The target was ribose 5-phosphate isomerase B from unclassified Elusimicrobiota.

Target sequence: MRIALGADHGGFPAKDALARRLIRAGHAVVDFGTDSEASTDYPDYARAVGRAVARGRVDRGVLICGTGIGMSIAANKVPGVRAAVVWNDKTAALAAEHNGANVLCLGGRVHSKAAIARMVAVWLATPFGEGRHARRLRKIARMEKGGDR

Starting antibody Fv, numbered sequentially along each chain: VH: QVQLQQSGPGLVKPSQTLSLTCGISGDSLTNKDAEWNWLRQSPSRGLEWLGRTIYLNQWLNDYAVSMKSRITINPDTSRNQFSLQLNSVTPEDTAVYYCARYLVIPRPGGQEDVAVWGRGTLVTVSS VL: QSVLTQPPSASGTPGQRVTISCSGSSSNILNGVVNWYQQVPGKPPKLLIYYNNERESGVSDRFSGSKSGTSASLAISGLQSEDEADYYCEAWDNSLKAGVFGGGTKLTVL

In silico complex, binder last:
């Protein structure tokens, strides 16, 4: 797969470790930063990764901040993005199967690098369930285009 | 200032290979924010996207489904240019061909052009 | 033939507001982003609007874009004679894994 990565200063060590693992697993990876511990604004990375997904440059995005929550809020402002905060293998699987998440958000200060890599692997390996879930995603997409009108 | 310089022959015989090159100045072919595109335009088909090459941690190509069997886009990092090859051309392939850079993630500051197009090359496919 | 559908022509008088529509589908406009290009005869296309509603560098704020459902719209306010050109919408199609264009709209300024 083609995968875009982004992290703020609280998540960049986990992002760097994840990038190496994804490349070793045969994925193509683009890293939008950050590259250091210097304080940064997480919405800038959420926008970059979200745009790459929405424009079709990549198949999936992963965003890491302290908890993953801020990244999820910011990424979901990007049209076409379905960002999900996950915290275990079960929620990573459901984010794919039920919610068709095209961006995964994780907490770099909450989870080990190994746990983050495992949740991402589960998410990437789990197919979308279709059926009623597809119908619900269409309703979400219509909300983005001007809310309830 | 980013500029794209196109080169290649303007006349190609049917069944031969159309070959064009796009040179880049003011940017690097390995810019991870950029997409390097080939397009064409004709009165009968309008404006068509043919394909792109992009650099992530490796070179990746995307081609229009109608072109997939005949098209190759090759990056050349040593010359900072990318080429188009279209095999087995017919008169239906007569068009003005464009190369273009598209930035998926424009830099902060708002001064950078998101899209830059070459001047175009008319390629006529005729006996 | 075009994946995205545009009216073939539009017209207005100087000072008026004109809109140009672009119709797509769930595989492109609904779940993605729309760009708009202007083309003056004899020149390559020029980007006006990207990412639905953001203007390219140097583009007048008389140009604006919007998107609703599977449709997008380019609006030109305060119409001027130099706005006479062809206009194209463009989006990424996730089913085709390709960029797709509208057929173009010829704008005439009366």
């Amino acid at each position: 797969m083609r995968i875009a990565l982004g992290a703020d200063h609280g998540g960049f060590p986990a992002k760097d470790a994840l990038a190496r693992r994804l490349i070793r697993a045969g994925h193509a990876v683009v890293d939008f930063g950050t590259d250091s511990e210097a304080s940064t604004d997480y919405p800038d990375y959420a926008r970059a990764v979200g745009r790459a997904v929405a424009r079709g440059r990549v198949d999936r995005g992963v965003l890491i901040c302290g908890t993953g929550i801020g990244m999820s809020i910011a990424a979901n402002k990007v049209p076409g993005v379905r960002a999900a905060v996950v915290w275990n293998d079960k929620t990573a699987a459901l984010a794919a199967e039920h919610n068709g998440a095209n961006v995964l958000c994780l907490g770099g200060r909450v989870h080990s690098k190994a746990a983050i890599a495992r949740m991402v692997a589960v998410w990437l390996a789990t197919p979308f369930g279709e059926g009623r879930h597809a119908r619900r995603l269409r309703k979400i997409a219509r909300m983005e285009k001007g809310g309830d009108r | 200032q980013v500029q794209l310089q196109q080169s290649g022959p303007g006349l190609v015989k049917p069944s031969q290979t159309l070959s064009l090159t796009c040179g880049i100045s003011g940017d690097s072919l390995t810019n991870k924010d950029a997409e390097w595109n080939w397009l064409r335009q004709s009165p009968s088909r309008g404006l068509e996207w043919l394909g792109r090459t992009i650099y992530l941690n490796q070179w990746l190509n995307d081609y229009a489904v109608s072109m997939k069997s005949r098209i190759t886009i090759n990056p050349d990092t040593s010359r900072n240019q990318f080429s188009l090859q279209l095999n087995s051309v017919t008169p239906e392939d007569t068009a003005v061909y464009y190369c273009a850079r598209y930035l998926v993630i424009p830099r902060p500051g708002g001064q950078e052009d998101v899209a830059v197009w070459g001047r175009g090359t008319l390629v006529t496919v005729s006996s | 033939q075009s994946v995205l559908t545009q009216p073939p022509s539009a017209s207005g008088t100087p000072g008026q507001r004109v809109t140009i529509s672009c119709s797509g589908s769930s595989s492109n406009i609904l779940n993605g982003v729309v760009n708009w290009y202007q083309q003056v005869p004899g020149k390559p296309p020029k980007l006006l609007i990207y990412y639905n509603n953001e203007r390219e560098s140097g583009v007048s704020d008389r140009f604006s874009g919007s998107k609703s459902g599977t449709s997008a719209s380019l609006a030109i306010s305060g119409l001027q004679s130099e706005d006479e050109a062809d206009y194209y919408c463009e989006a990424w199609d996730n089913s085709l894994k390709a960029g797709v264009f509208g057929g173009g709209t010829k704008l005439t300024v009366l």

All structures and binding effects here were model predictions, and experiments might show otherwise.

## Candidate 1

The variant with heavy L60F, heavy N61L and light K97R was predicted to bind about as well as the starting design, which remained the parent. Heavy F60 extended its packing from target R2 to A28 and V30, and heavy L61 kept a backbone hydrogen bond to R2. Light R97 preserved a salt bridge with target D59 but brought positive charge near R2, possibly offsetting the added packing.

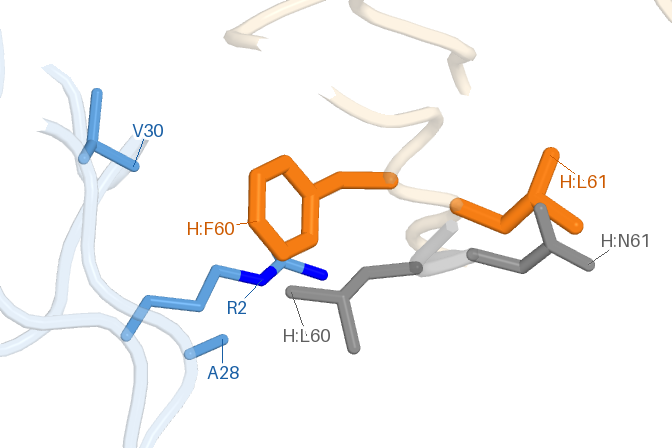
Heavy L60F and N61L with target R2, A28 and V30; in close-ups, old side chains are gray, new ones orange and target residues blue. Here and below, any dashes link polar atoms that lie close in one sampled model; only those that persist from model to model count as bonds in the text.

## Candidate 2

Heavy D33I, N57S and L60V together raised predicted affinity. Heavy S57, in CDR-H2, kept both hydrogen bonds to the backbone of target V29 and added packing against I23 and V29. Heavy V60 still rested on target R2, while position 33 only grazed target F32 and R57, as before. No single change could be credited, and all three entered the new parent.

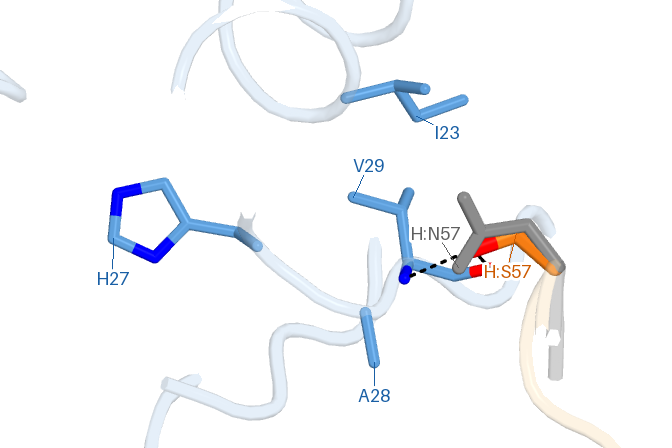
Heavy N57S with target I23, H27, A28 and V29.

## Candidate 3

For heavy I105T, heavy Q111N and light L30E, the computed outcome was essentially no change, and the parent was kept. The smaller heavy T105 held target A48 but lost F32, and light E30 gave up the leucine's packing on target A141. Heavy 111 made no lasting contact in either form. A new salt bridge between heavy E35 and target R55 may have compensated.

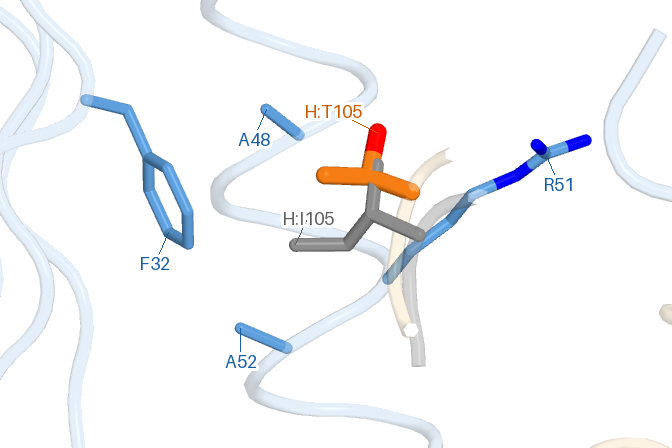
Heavy I105T with target F32, A48, R51 and A52.

## Candidate 4

The combination of heavy I33M, heavy L56Y and light Y51I was predicted to bind less well and was dropped. Heavy M33 and Y56 both gained contacts, including hydrogen bonds involving target R57, but heavy A34 and E35 lost their hydrogen bond and salt bridge to that arginine. Light I51, lacking a hydroxyl, no longer hydrogen-bonded to the backbone of target R51. The lost polar interactions may have outweighed the broader packing.

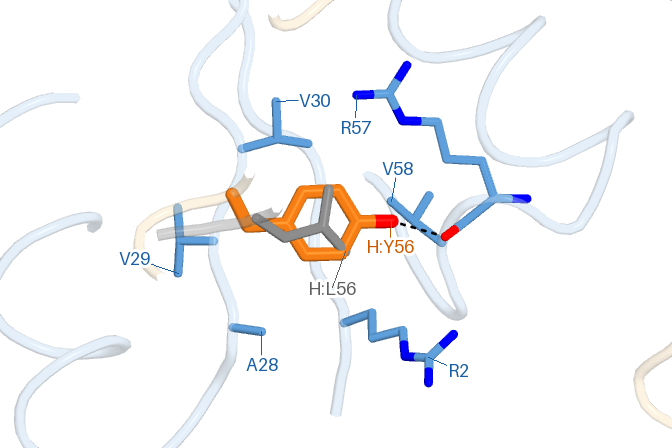
Heavy L56Y with target R2, A28, V29, V30, R57 and V58.

## Candidate 5

Light N31F increased the modelled affinity. The CDR-L1 asparagine had only brushed the target, whereas phenylalanine packed against the helical target residues L137, R138 and A141. Neighbouring light L30 also reached target R142. An aromatic ring plausibly suited this patch because arginine stems, like leucine and alanine, offer nonpolar surface. This lone change earned the credit and was carried forward.

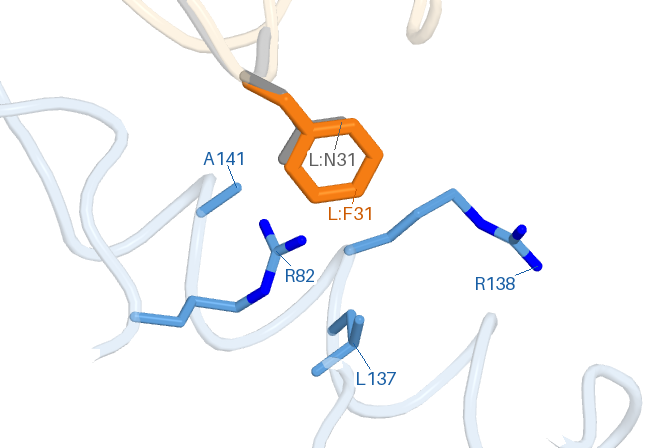
Light N31F with target R82, L137, R138 and A141.

## Candidate 6

With heavy S57R, light L30V and light A91S, the predicted outcome was a large loss, so the parent stayed. Heavy R57 lost the hydrogen bonds to target V29 and the packing on I23 and V29, perhaps because it was too long to fit there. The shorter light V30 scarcely reached the helix that leucine had covered, and light 91 remained peripheral. Two contact patches had weakened at once, so neither could be singled out as the cause.

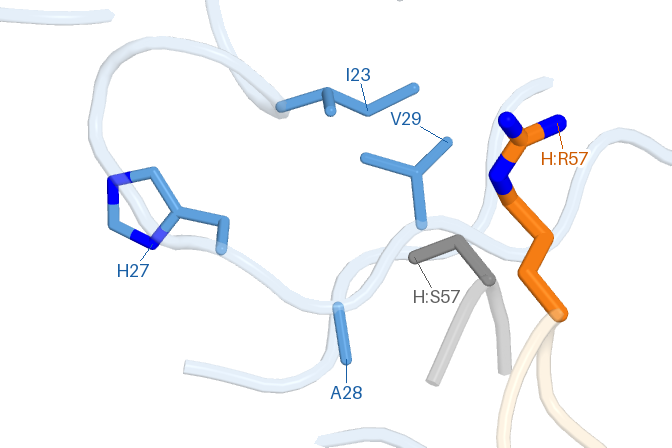
Heavy S57R with target I23, H27, A28 and V29.

## Candidate 7

The variant carrying heavy I33L, heavy S57N and light N53D was expected to bind about equally and was not adopted. Heavy L33 packed on target F32 as isoleucine now did, and light D53 added a hydrogen bond to the backbone of target G147. Heavy N57 reproduced all the serine's contacts, suggesting that either compact polar residue could serve.

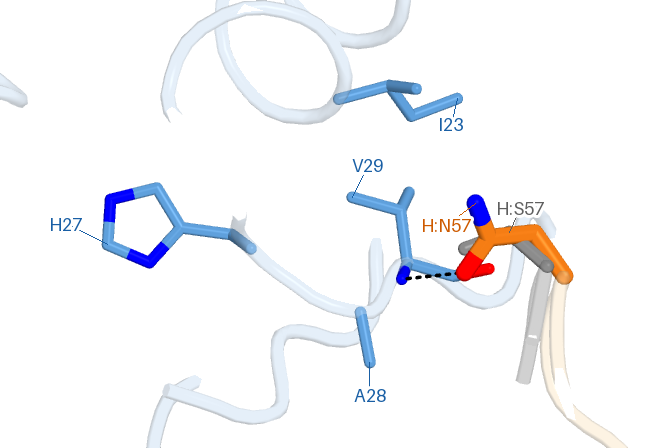
Heavy S57N with target I23, H27, A28 and V29.

## Candidate 8

Heavy R52L, S57N and Q58R left predicted affinity about level, and the parent stood. Heavy L52 lost the arginine's hydrogen bond to the backbone of target G56, but also removed a positive charge near target R2; these effects may have cancelled. Heavy N57 again held target V29, while heavy R58 added a hydrogen bond to the backbone of target G26.

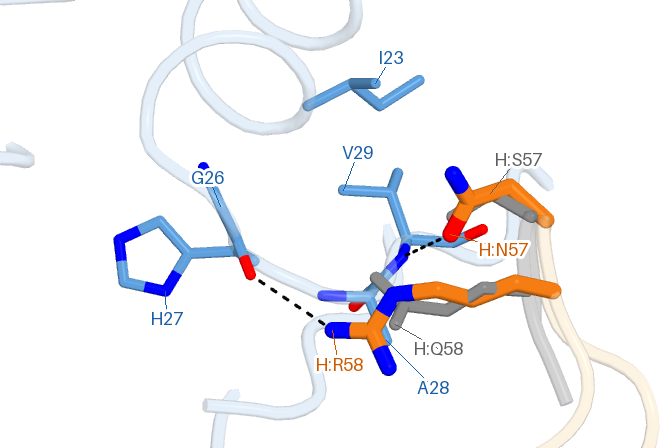
Heavy S57N and Q58R with target I23, G26, H27, A28 and V29.

## Candidate 9

The modelled result of heavy R52W, heavy P108N and light L30K was a steep loss, and they were discarded. Heavy W52 traded the bond to target G56 for packing on R57, and heavy N108 lost the proline's contact with target R47. Light K30 replaced helix packing with a like charge near target K145, while light F31 slipped off target L137 and R138. Disruption of this patch was a plausible cause, although no change was isolated.

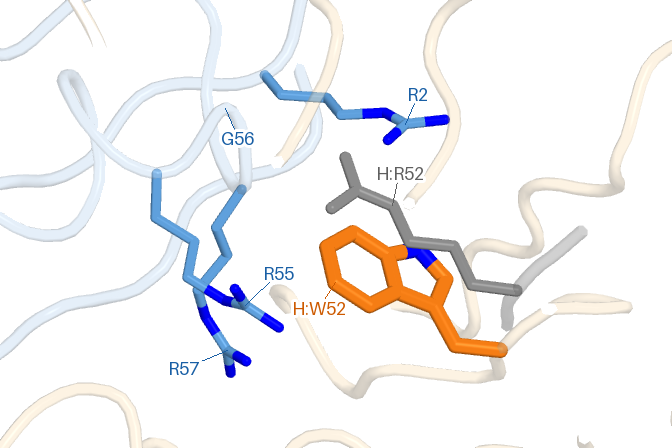
Heavy R52W with target R2, R55, G56 and R57.

## Candidate 10

The heavy Q58R variant was predicted to bind much like the parent, which was retained. Arginine kept the glutamine's packing on target A28 and again hydrogen-bonded to the backbone of G26. Tested alone, it showed that an extra hydrogen bond need not bring a predicted gain, perhaps because water could satisfy the same groups.

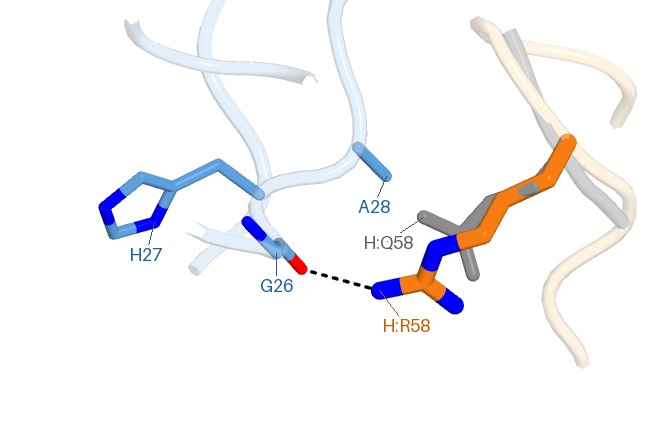
Heavy Q58R with target G26, H27 and A28.

## Candidate 11

Heavy V104I, heavy I105P and light G99Y improved computed affinity. In CDR-H3, I104 kept target R51, A52 and R57 but released R55, and P105 packed on R51 instead of F32 and A48. Light Y99 covered target R55, where glycine had made no steady contact, and heavy P106 gained a backbone hydrogen bond to target R47. Aromatic packing on arginine or a proline-stiffened loop may have helped. The three changes passed together into the parent.

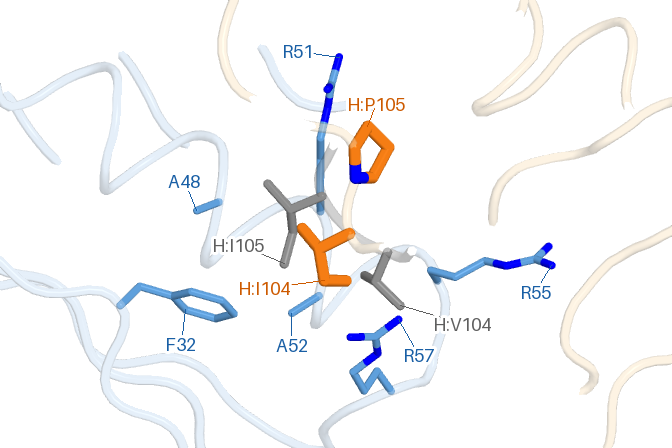
Heavy V104I and I105P with target F32, A48, R51, A52, R55 and R57.

## Candidate 12

For heavy A34P, heavy L103R and light E54G, the predicted outcome was a loss, leaving the parent in place. Light G54 removed the salt bridge to target R51, and heavy I104 also lost that residue. Neither heavy P34 nor R103 made a firm contact, though either might have reshaped its loop. The bridge had also vanished in candidate 1 without a net penalty, so its loss was an uncertain explanation.

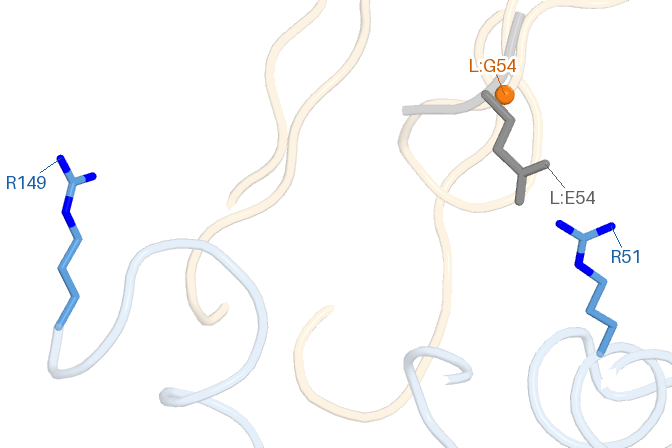
Light E54G with target R51 and R149.

## Candidate 13

The heavy N61G variant was predicted to bind about equally and was not kept. Its hydrogen bond to target R2 came from the main chain, which likely explained why glycine, like leucine earlier, could maintain it.

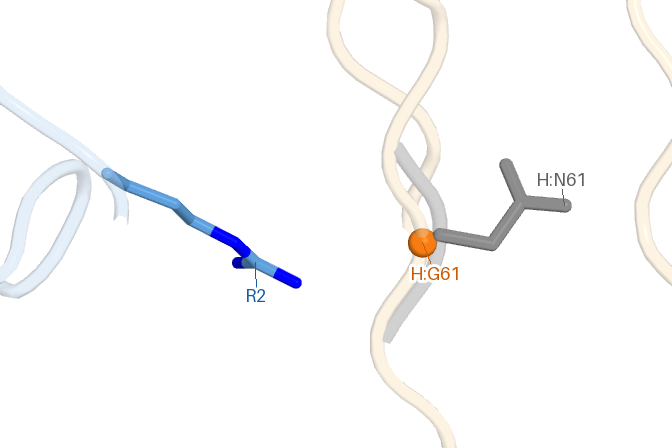
Heavy N61G with target R2.

## Candidate 14

Heavy I54L left modelled affinity roughly unchanged, and the parent was retained. Both isomers packed on target R57, suggesting that their different branching mattered little.

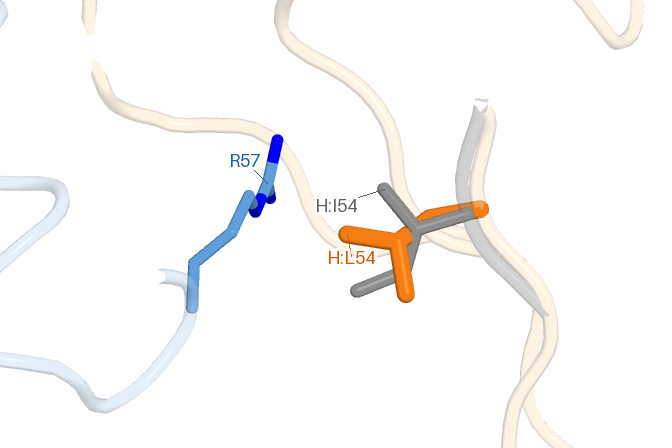
Heavy I54L with target R57.

## The design and its target

Candidate 11 was the best overall, with a confidently modelled interface and far better predicted binding than the start. It carried heavy D33I, N57S, L60V, V104I and I105P, with light N31F and G99Y.

Final sequence: VH: QVQLQQSGPGLVKPSQTLSLTCGISGDSLTNKIAEWNWLRQSPSRGLEWLGRTIYLSQWVNDYAVSMKSRITINPDTSRNQFSLQLNSVTPEDTAVYYCARYLIPPRPGGQEDVAVWGRGTLVTVSS VL: QSVLTQPPSASGTPGQRVTISCSGSSSNILFGVVNWYQQVPGKPPKLLIYYNNERESGVSDRFSGSKSGTSASLAISGLQSEDEADYYCEAWDNSLKAYVFGGGTKLTVL

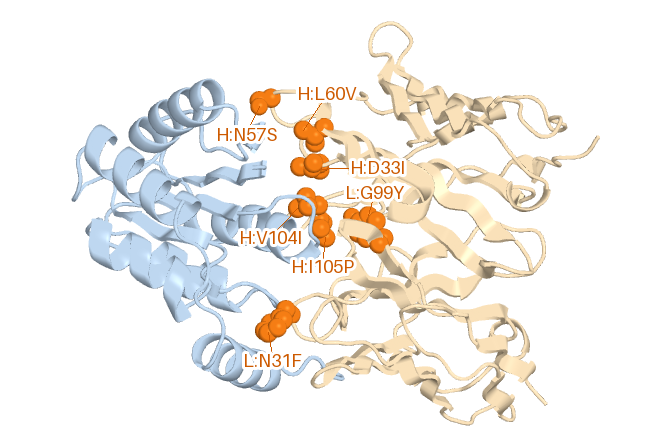
The final complex, with the target pale blue, the binder pale orange and side chains differing from the start as orange spheres.

The predictions favored nonpolar packing on this arginine-rich target, supported by acidic partners. The clearest case was phenylalanine at light 31, beside leucine at light 30, covering target L137, R138, A141 and R142. Around target R51, R55 and R57, the favored design combined heavy I104 and P105 and aromatic light Y51, W92 and Y99 with salt bridges from heavy E35, light E54 and light E90. Along the target's V29 strand, it used a compact polar residue, serine or asparagine, at heavy 57. Heavy 54, 58 and 61 tolerated the substitutions tried.

The features the predictions disfavored, each seen only alongside other changes, were arginine at heavy 57, valine or lysine at light 30, and combinations that stripped polar partners from target R51 or R57.